User: The target is the Surface presentation of antigens protein spaS domain protein, from Enterobacteriaceae.

Target sequence: MHIEILSEQTKSDIRNSKLVVMNPTHIAIGIYFNPEIAPAPFISLIETNQCALAVRKYANEVGIPTVRDVKLARKLYKTHTKYSFVDFEHLDEVLRLIVWLEQVENTH

Starting nanobody, numbered sequentially along the chain: QVQLQESGGGLVQPGGSLRLSCAASGLTSRSPVIGWFRQAPGKEREFVAMIFRFADFTDYADSVKGRFTISRDNGKNTVYLQMDSLKPEDTAVYYCAALRPYSSNTRRPENYDSWGQGTQVTVSS

Backbone model:
Amino acid sequence: MHIEILSEQTKSDIRNSKLVVMNPTHIAIGIYFNPEIAPAPFISLIETNQCALAVRKYANEVGIPTVRDVKLARKLYKTHTKYSFVDFEHLDEVLRLIVWLEQVENTH
Amino acid sequence: QVQLQESGGGLVQPGGSLRLSCAASGLTSRSPVIGWFRQAPGKEREFVAMIFRFADFTDYADSVKGRFTISRDNGKNTVYLQMDSLKPEDTAVYYCAALRPYSSNTRRPENYDSWGQGTQVTVSS
């Protein structure tokens, strides 16, 4: 899948993301998180189908982690819009994923 | 004690341009988003654009995409709305607003708890 279908704004949103949550062939959800600025994660992008595959490819090229979590990707897609903070109902699940990711990265 | 003040409104011809400014004071790190909204007489406030204060995230209403550009100067605590290719349909009072901390949806005016007084933009031939 060619990353050229992604807009420059979407590429920038990917580079700013902490991770991308994937339902591999259907959904990509970007998550931005900086606890020094805001205590909640932020939905940096939502893409589907061919665009979601392009997001995964571009994220891999620029070193942004992608995480396969079909259930979480579906939940966030149905309950959130791009450029919104993660709501209270999903906050713990997203934060636990971020903590897990940080632990994996630190143990390299 | 967030205080927001808009400026830069005025009367322009169709196809013209204006740049609005939103000077902000008292913003905390917990207020991460500044939005622009507009309200025509007899209508509800509608979302125009938003910008994240500390990252390069911006969003636009479909009706203004490609014509309006939101930007910021954090050194001056000021957010700008550059409005190009103005149409009569853009006539409204324009407000800047700060998002209530922990609010989810950045497009809903009820999620903003600090508002400026507004600046009138009139596009008339």

Model: All structures and binding effects here are computed predictions, with no experimental measurement behind them.

User: The first candidate puts tyrosine in place of Ser31, a CDR1 residue with no stable hold on the target. What happens?

Model: It is favored by the calculation and becomes the running best. The tyrosine makes no lasting contact either, so the contacts leave the gain unexplained.

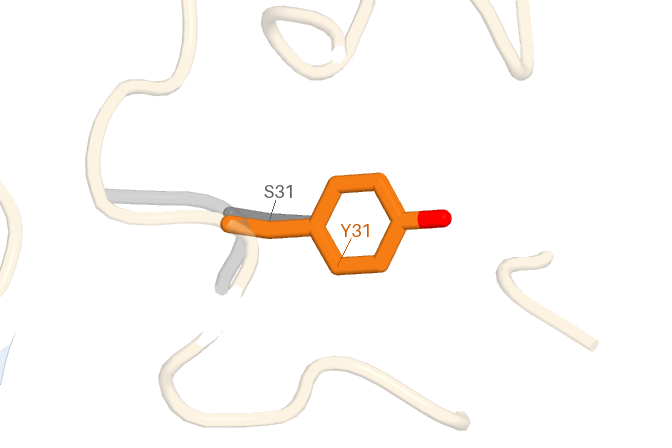
Tyrosine in place of Ser31, with no target residue near enough to draw; close-ups show old side chains in gray, new ones in orange and target residues in blue. Throughout, dashed lines are the polar contacts of just the one model drawn; only those that persist from model to model count as bonds in the text.

User: What about serine in place of Arg30, also in CDR1 and also without a lasting contact?

Model: The prediction is essentially unchanged, and Arg30 stays. Serine is equally unengaged, suggesting that this position matters little to the interface.

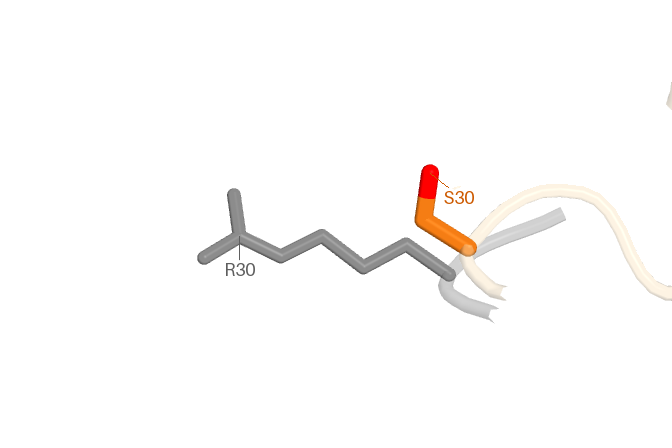
Serine in place of Arg30, with no target residue close enough to show.

User: Next come tryptophan in place of Ser29, isoleucine in place of Pro32 and methionine in place of Phe54. Ser29 grazes target Glu36 and Ile37, Pro32 rests on target Ala38 and Phe85, and Phe54, in CDR2, meets target Ile37.

Model: That is a large predicted loss, and the set is dropped. Trp29 and Ile32 reach target Pro39, the contacts at 32 and 54 survive, and binder Ala55 leaves target Tyr32. Extra contact evidently need not mean a better fit, though no single substitution can be blamed.

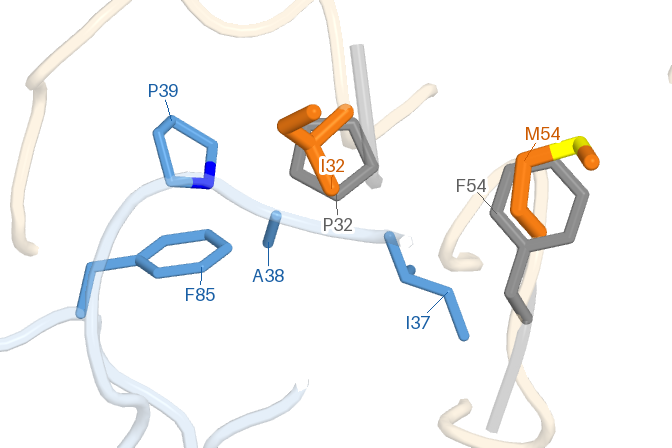
Isoleucine in place of Pro32 and methionine in place of Phe54, with target Ile37, Ala38, Pro39 and Phe85.

User: Suppose we take tyrosine in place of Ser29, phenylalanine in place of Tyr102 and tyrosine in place of Thr106. Ser29 skims target Glu36 and Ile37; in CDR3, Tyr102 lies against target Pro39 and Thr106 hydrogen-bonds to the target's Tyr83 backbone.

Model: This candidate underperforms badly in silico and is discarded. It has no reliably modelled placement. Losing the short threonine's hydrogen bond could contribute, but the effects cannot be separated.

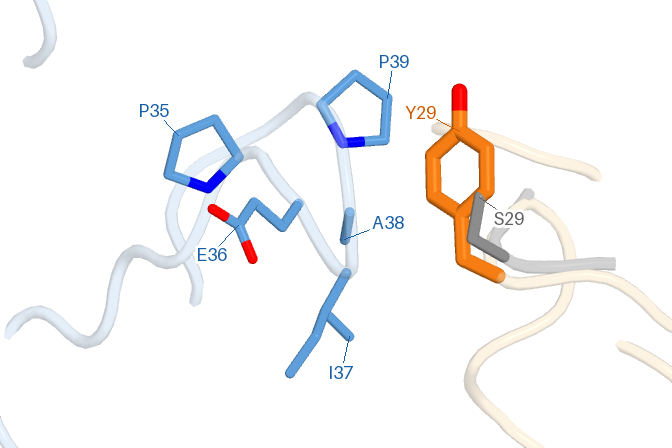
Tyrosine in place of Ser29, overlaid on the earlier pose beside target Glu36, Ile37 and Pro39.

User: How about glutamate in place of Pro32, tryptophan in place of Phe54 and aspartate in place of Ser104? The first two touch the target's Ala38, Phe85 and Ile37. Ser104, in CDR3, hydrogen-bonds to the target's Phe85 backbone and sits against its Asp87.

Model: The calculation strongly disfavors them, so none is kept. The binding geometry becomes uncertain. Plausibly, glutamate suits the nonpolar patch poorly and aspartate is repelled by target Asp87, but neither is tested alone.

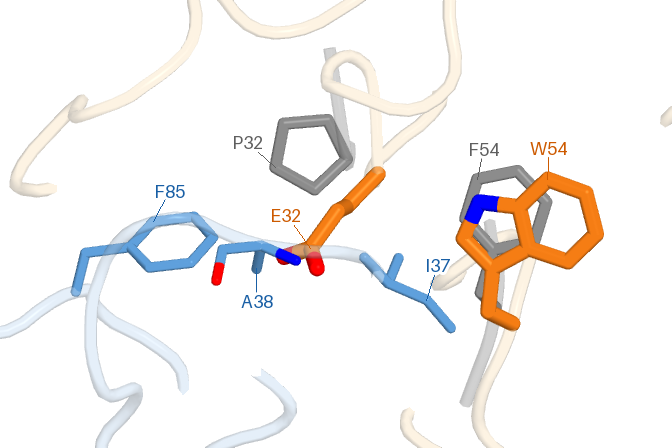
Glutamate in place of Pro32 and tryptophan in place of Phe54, near target Ile37, Ala38 and Phe85.

User: And isoleucine in place of Asn105, which brushes target Thr81 and Ser84 from CDR3?

Model: A predicted loss, so asparagine remains. Isoleucine only grazes target Ser84. These polar neighbors probably offer a hydrophobic side chain little in return.

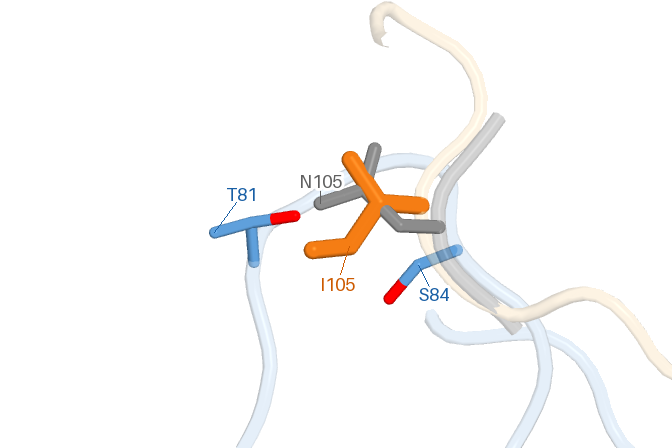
Isoleucine in place of Asn105, with target Thr81 and Ser84.

User: In CDR2, Ala55 nestles against Tyr32 on a target strand. What does asparagine in place of Ala55 do?

Model: It is heavily disfavored by the calculation and is set aside. No dependable pose emerges. A larger, polar side chain may not fit where the methyl group meets the ring.

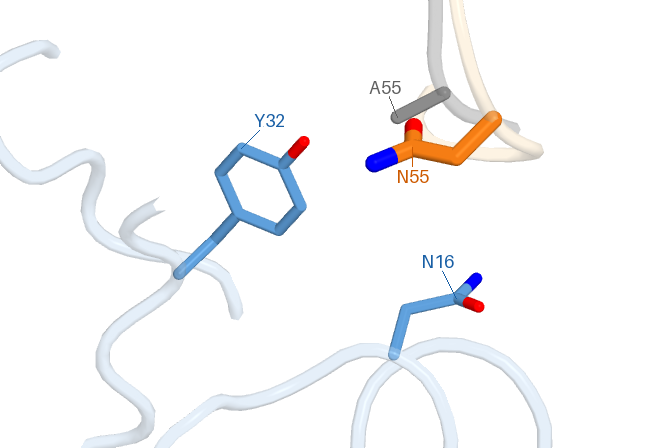
Asparagine in place of Ala55, near target Asn16 and Tyr32.

User: What about glycine in place of Ala55, at that same contact with target Tyr32?

Model: Here too the predicted loss is large, and alanine stays. The pose is again unresolved. Glycine removes the methyl and loosens the backbone, so the two results suggest a need for a small side chain that still fills the space.

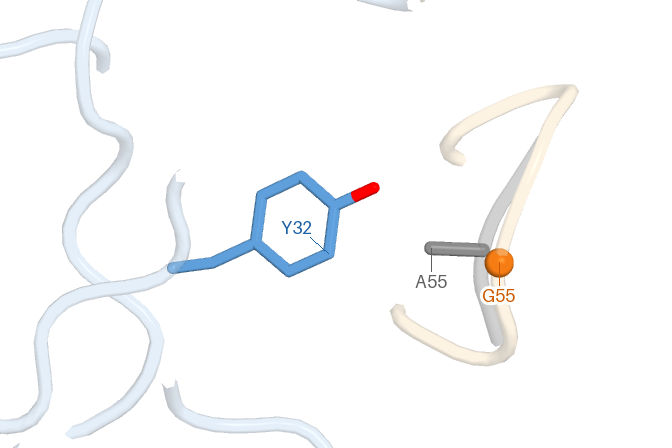
Glycine in place of Ala55, beside target Tyr32.

User: Leu99, in CDR3, leans on target Phe85. How does isoleucine in place of Leu99 fare?

Model: It underperforms in silico and is not retained. Isoleucine has no persistent target contact, and binder Pro32 loses target Ala38. Branching closer to the backbone probably keeps it from reaching the ring as leucine does.

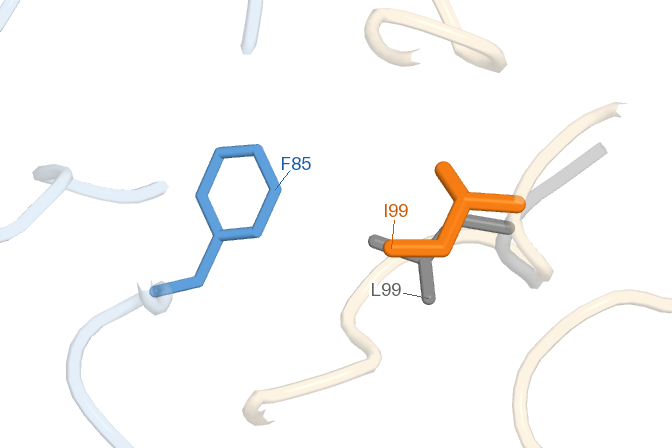
Isoleucine in place of Leu99, with target Phe85.

User: Now CDR2 gets threonine in place of Phe54, asparagine in place of Phe57 and tryptophan in place of Thr58. Phe54 meets target Ile37, Phe57 sits among target Asp13, Asn16, Tyr32, Phe42 and Ser44, and Thr58 skims target Tyr83.

Model: The predicted loss is steep, and the running best stands. The nanobody cannot be placed with confidence. Swapping aromatic rings for small polar groups likely strips away packing, although the tryptophan may also contribute.

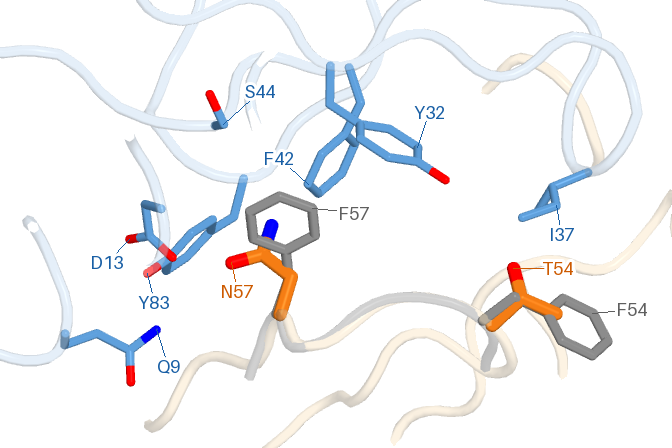
Asparagine in place of Phe57 and threonine in place of Phe54, overlaid on the earlier pose with target Asp13, Tyr32, Ile37 and Phe42.

User: What does isoleucine in place of Pro32 do alone? The proline touches target Ala38 and Phe85.

Model: It underperforms by a wide margin in silico, so proline is kept. No trustworthy pose results. Proline's compact, rigid ring may shape CDR1 for this surface, consistent with the losses in both combinations that replace it.

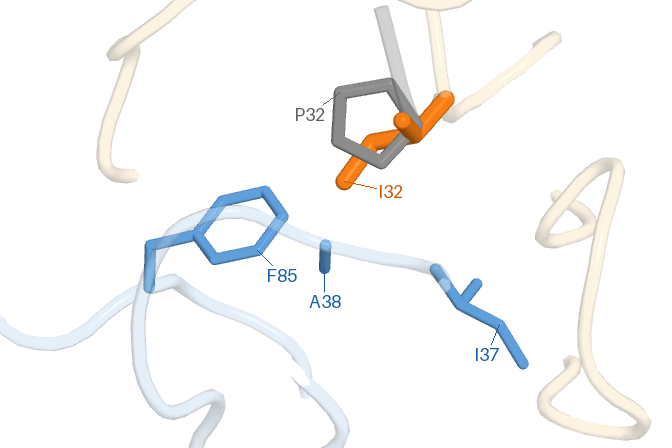
Isoleucine in place of Pro32, near target Ile37, Ala38 and Phe85.

User: Consider asparagine in place of Phe52, leucine in place of Phe54 and tyrosine in place of Phe57. In CDR2, Phe52 contacts target Tyr32 and Phe85, Phe54 target Ile37, and Phe57 the pocket around target Tyr32 and Phe42.

Model: These are strongly disfavored by the calculation and left behind. The model settles on no clear arrangement. Asparagine gives up aromatic packing and tyrosine's hydroxyl may crowd the pocket, but individual costs are unknown.

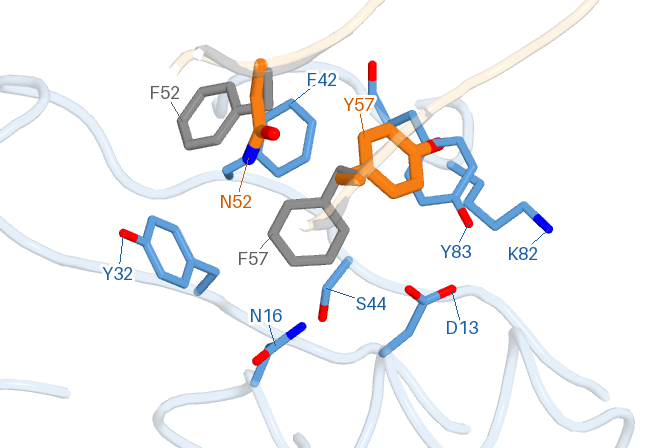
Tyrosine in place of Phe57 and asparagine in place of Phe52, overlaid on the earlier pose with target Asn16, Tyr32, Phe42 and Ser44.

User: And methionine in place of Ser104, which hydrogen-bonds to the target's Phe85 backbone and touches its Asp87?

Model: The result is a predicted loss, and it is not adopted. Methionine keeps the backbone-to-backbone bond and lies along target Phe85, Val86 and Asp87, but lacks serine's hydroxyl bond. Binder Asp56 and Thr58 gain hydrogen bonds, while binder Val33 loses target Phe85. The added contacts apparently do not make up for the lost ones.

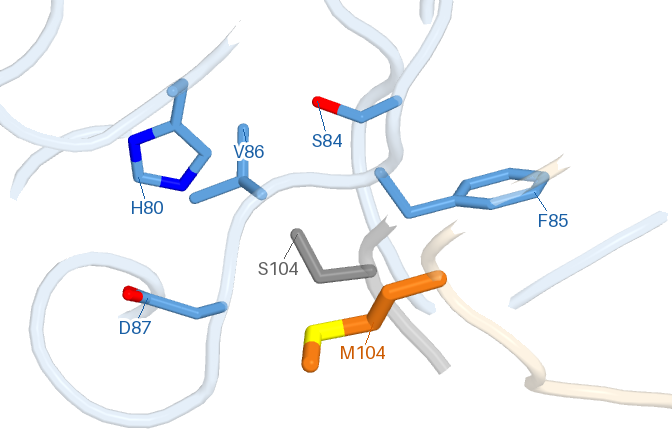
Methionine in place of Ser104, with target Ser84, Phe85, Val86 and Asp87.

User: Thr58 only brushes target Tyr83. What comes of leucine in place of Thr58?

Model: It outperforms the running best in silico and takes over, joining Tyr31. Leucine lightly touches target Tyr83 and also Gln9, on a helix. Its longer reach may help, though such faint contacts explain little.

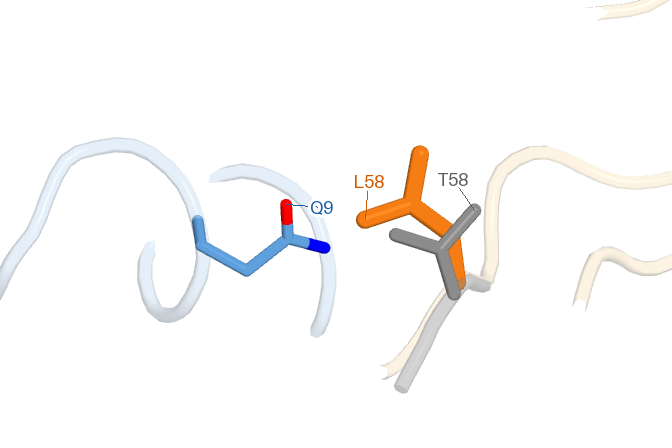
Leucine in place of Thr58, beside target Gln9.

User: Next are isoleucine in place of Val33, histidine in place of Tyr102 and histidine in place of Ser104. Val33, in CDR1, touches target Phe85, Tyr102 rests on target Pro39, and Ser104 hydrogen-bonds to the target's Phe85 backbone.

Model: Together they give a predicted gain and form the new running best. Ile33 meets target Phe42, and His102 takes over the backbone pairing with target Phe85, while His104 just grazes target Ser84. Binder Asp56 gains backbone hydrogen bonds to target Gln9 and Ser12, and binder Ala55 reaches target Asn16. Binder Phe52 and Leu99 release target Phe85, and binder Pro32 releases target Ala38. The interface seems to reseat, and the credit belongs to the set.

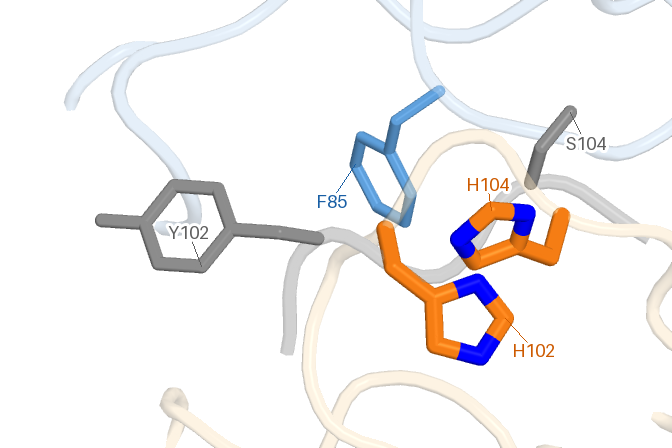
Histidine in place of both Ser104 and Tyr102, with the old binder overlaid on the new pose beside target Phe85.

User: What about asparagine in place of Ser29, leucine in place of Asp56 and lysine in place of Leu58? Ser29 skims target Glu36 and Ile37, and Asp56 has backbone hydrogen bonds to target Gln9 and Ser12. Leu58 now lies against target Gln9 and has a backbone hydrogen bond to target Tyr83.

Model: The calculation disfavors this candidate, and it goes no further. All the new residues make only glancing contact, those hydrogen bonds vanish, and binder Ala55 leaves target Asn16. Binder Ile33 and Phe52 pick up target Phe85, but a looser hold on the helix may outweigh that.

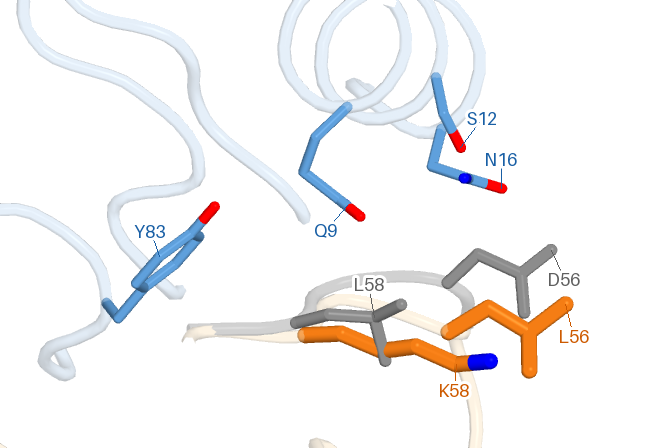
Leucine in place of Asp56 and lysine in place of Leu58, with target Gln9, Ser12, Asn16 and Tyr83.

User: His102 pairs its backbone with that of target Phe85. What happens with tyrosine in place of His102, restoring the starting residue?

Model: A large predicted loss follows, so histidine stays. Tyrosine returns to target Pro39 and the pairing disappears. Binder Asp56 loses target Ser12, Leu58 loses target Gln9 and Pro101 loses target Ala38, despite new contacts from binder Ser29 and His104. This isolates His102 as important in this design, perhaps because its smaller ring lets CDR3 settle against the target backbone.

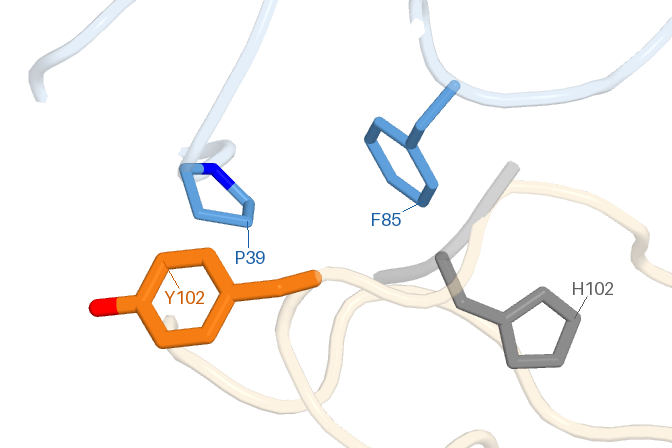
Tyrosine in place of His102, with target Pro39 and Phe85.

User: Suppose we use valine in place of Ile33, threonine in place of Leu58 and glutamate in place of Asp113. Ile33 touches target Phe42, Leu58 engages target Gln9 and Tyr83, and Asp113, in CDR3, has no lasting contact.

Model: It underperforms sharply in silico and is dropped. Val33 merely grazes target Phe85, Thr58 skims target Gln9 and Tyr83, and Glu113 stays unengaged. Contacts shift toward target Phe85 and away from its Ser12, Asn16 and Ala38. The shorter side chains at 33 and 58 are the likelier causes, though neither is isolated here.

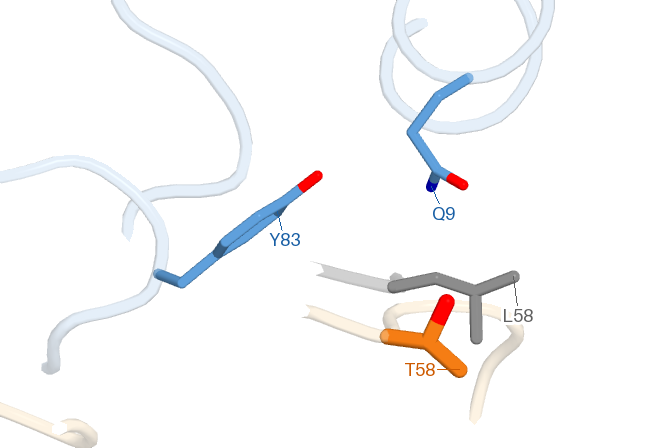
Threonine in place of Leu58, with target Gln9 and Tyr83.

User: And methionine in place of Ile33, which sits against target Phe42?

Model: It is strongly disfavored by the calculation, and isoleucine stays. No convincing pose is found. The site may need a compact, branched shape that long, flexible methionine cannot supply.

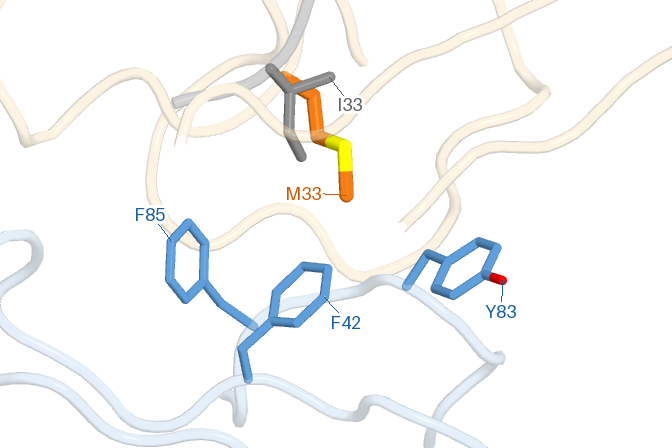
Methionine in place of Ile33, near target Phe42, Tyr83 and Phe85.

User: Which design is best overall, and what does this target want from a binder?

Model: The best carries Tyr31, Ile33, Leu58, His102 and His104. It far outperforms the start in silico, with a confidently modelled interface.

Final sequence: QVQLQESGGGLVQPGGSLRLSCAASGLTSRYPIIGWFRQAPGKEREFVAMIFRFADFLDYADSVKGRFTISRDNGKNTVYLQMDSLKPEDTAVYYCAALRPHSHNTRRPENYDSWGQGTQVTVSS

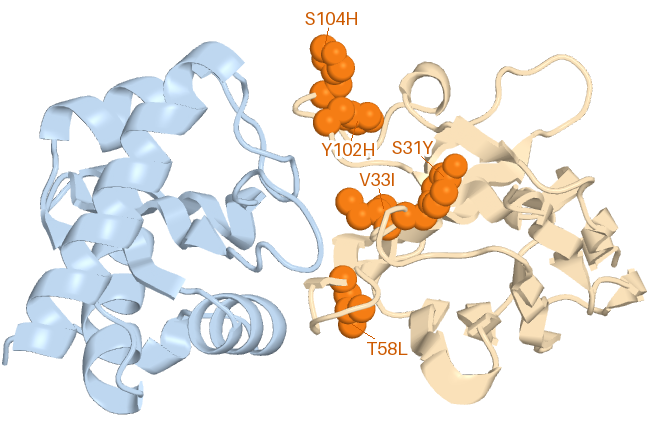
The final complex, with the target in pale blue, the binder in pale orange and side chains that differ from the start as orange spheres.

The predictions favor a hydrophobic center. Binder Phe52 and Phe57 cover target Tyr32 and Phe42, with Phe57 also reaching the helix, and binder Phe54 meets target Ile37, although these rings are only ever replaced in combinations. Beside them, the binder does best with rigid proline at 32, branched isoleucine at 33, small alanine at 55 and leucine at 58. Binder Met50 and Asp59 flank target Tyr83.

Around that center, the predictions favor hydrogen bonds involving the backbone: binder Asp56 to target Gln9 and Ser12, binder Leu58 and Thr106 to target Tyr83, and binder His102 to target Phe85. Tyrosine at binder position 31 is also preferred, for reasons the contacts do not show.

In the binder, the calculations argue against replacing Pro32, enlarging or shrinking Ala55, stripping the CDR2 rings, and restoring tyrosine at 102. Methionine at 33 or 104 and isoleucine at 99 or 105 are also disfavored, so added hydrophobic contact seems useful only where its shape fits.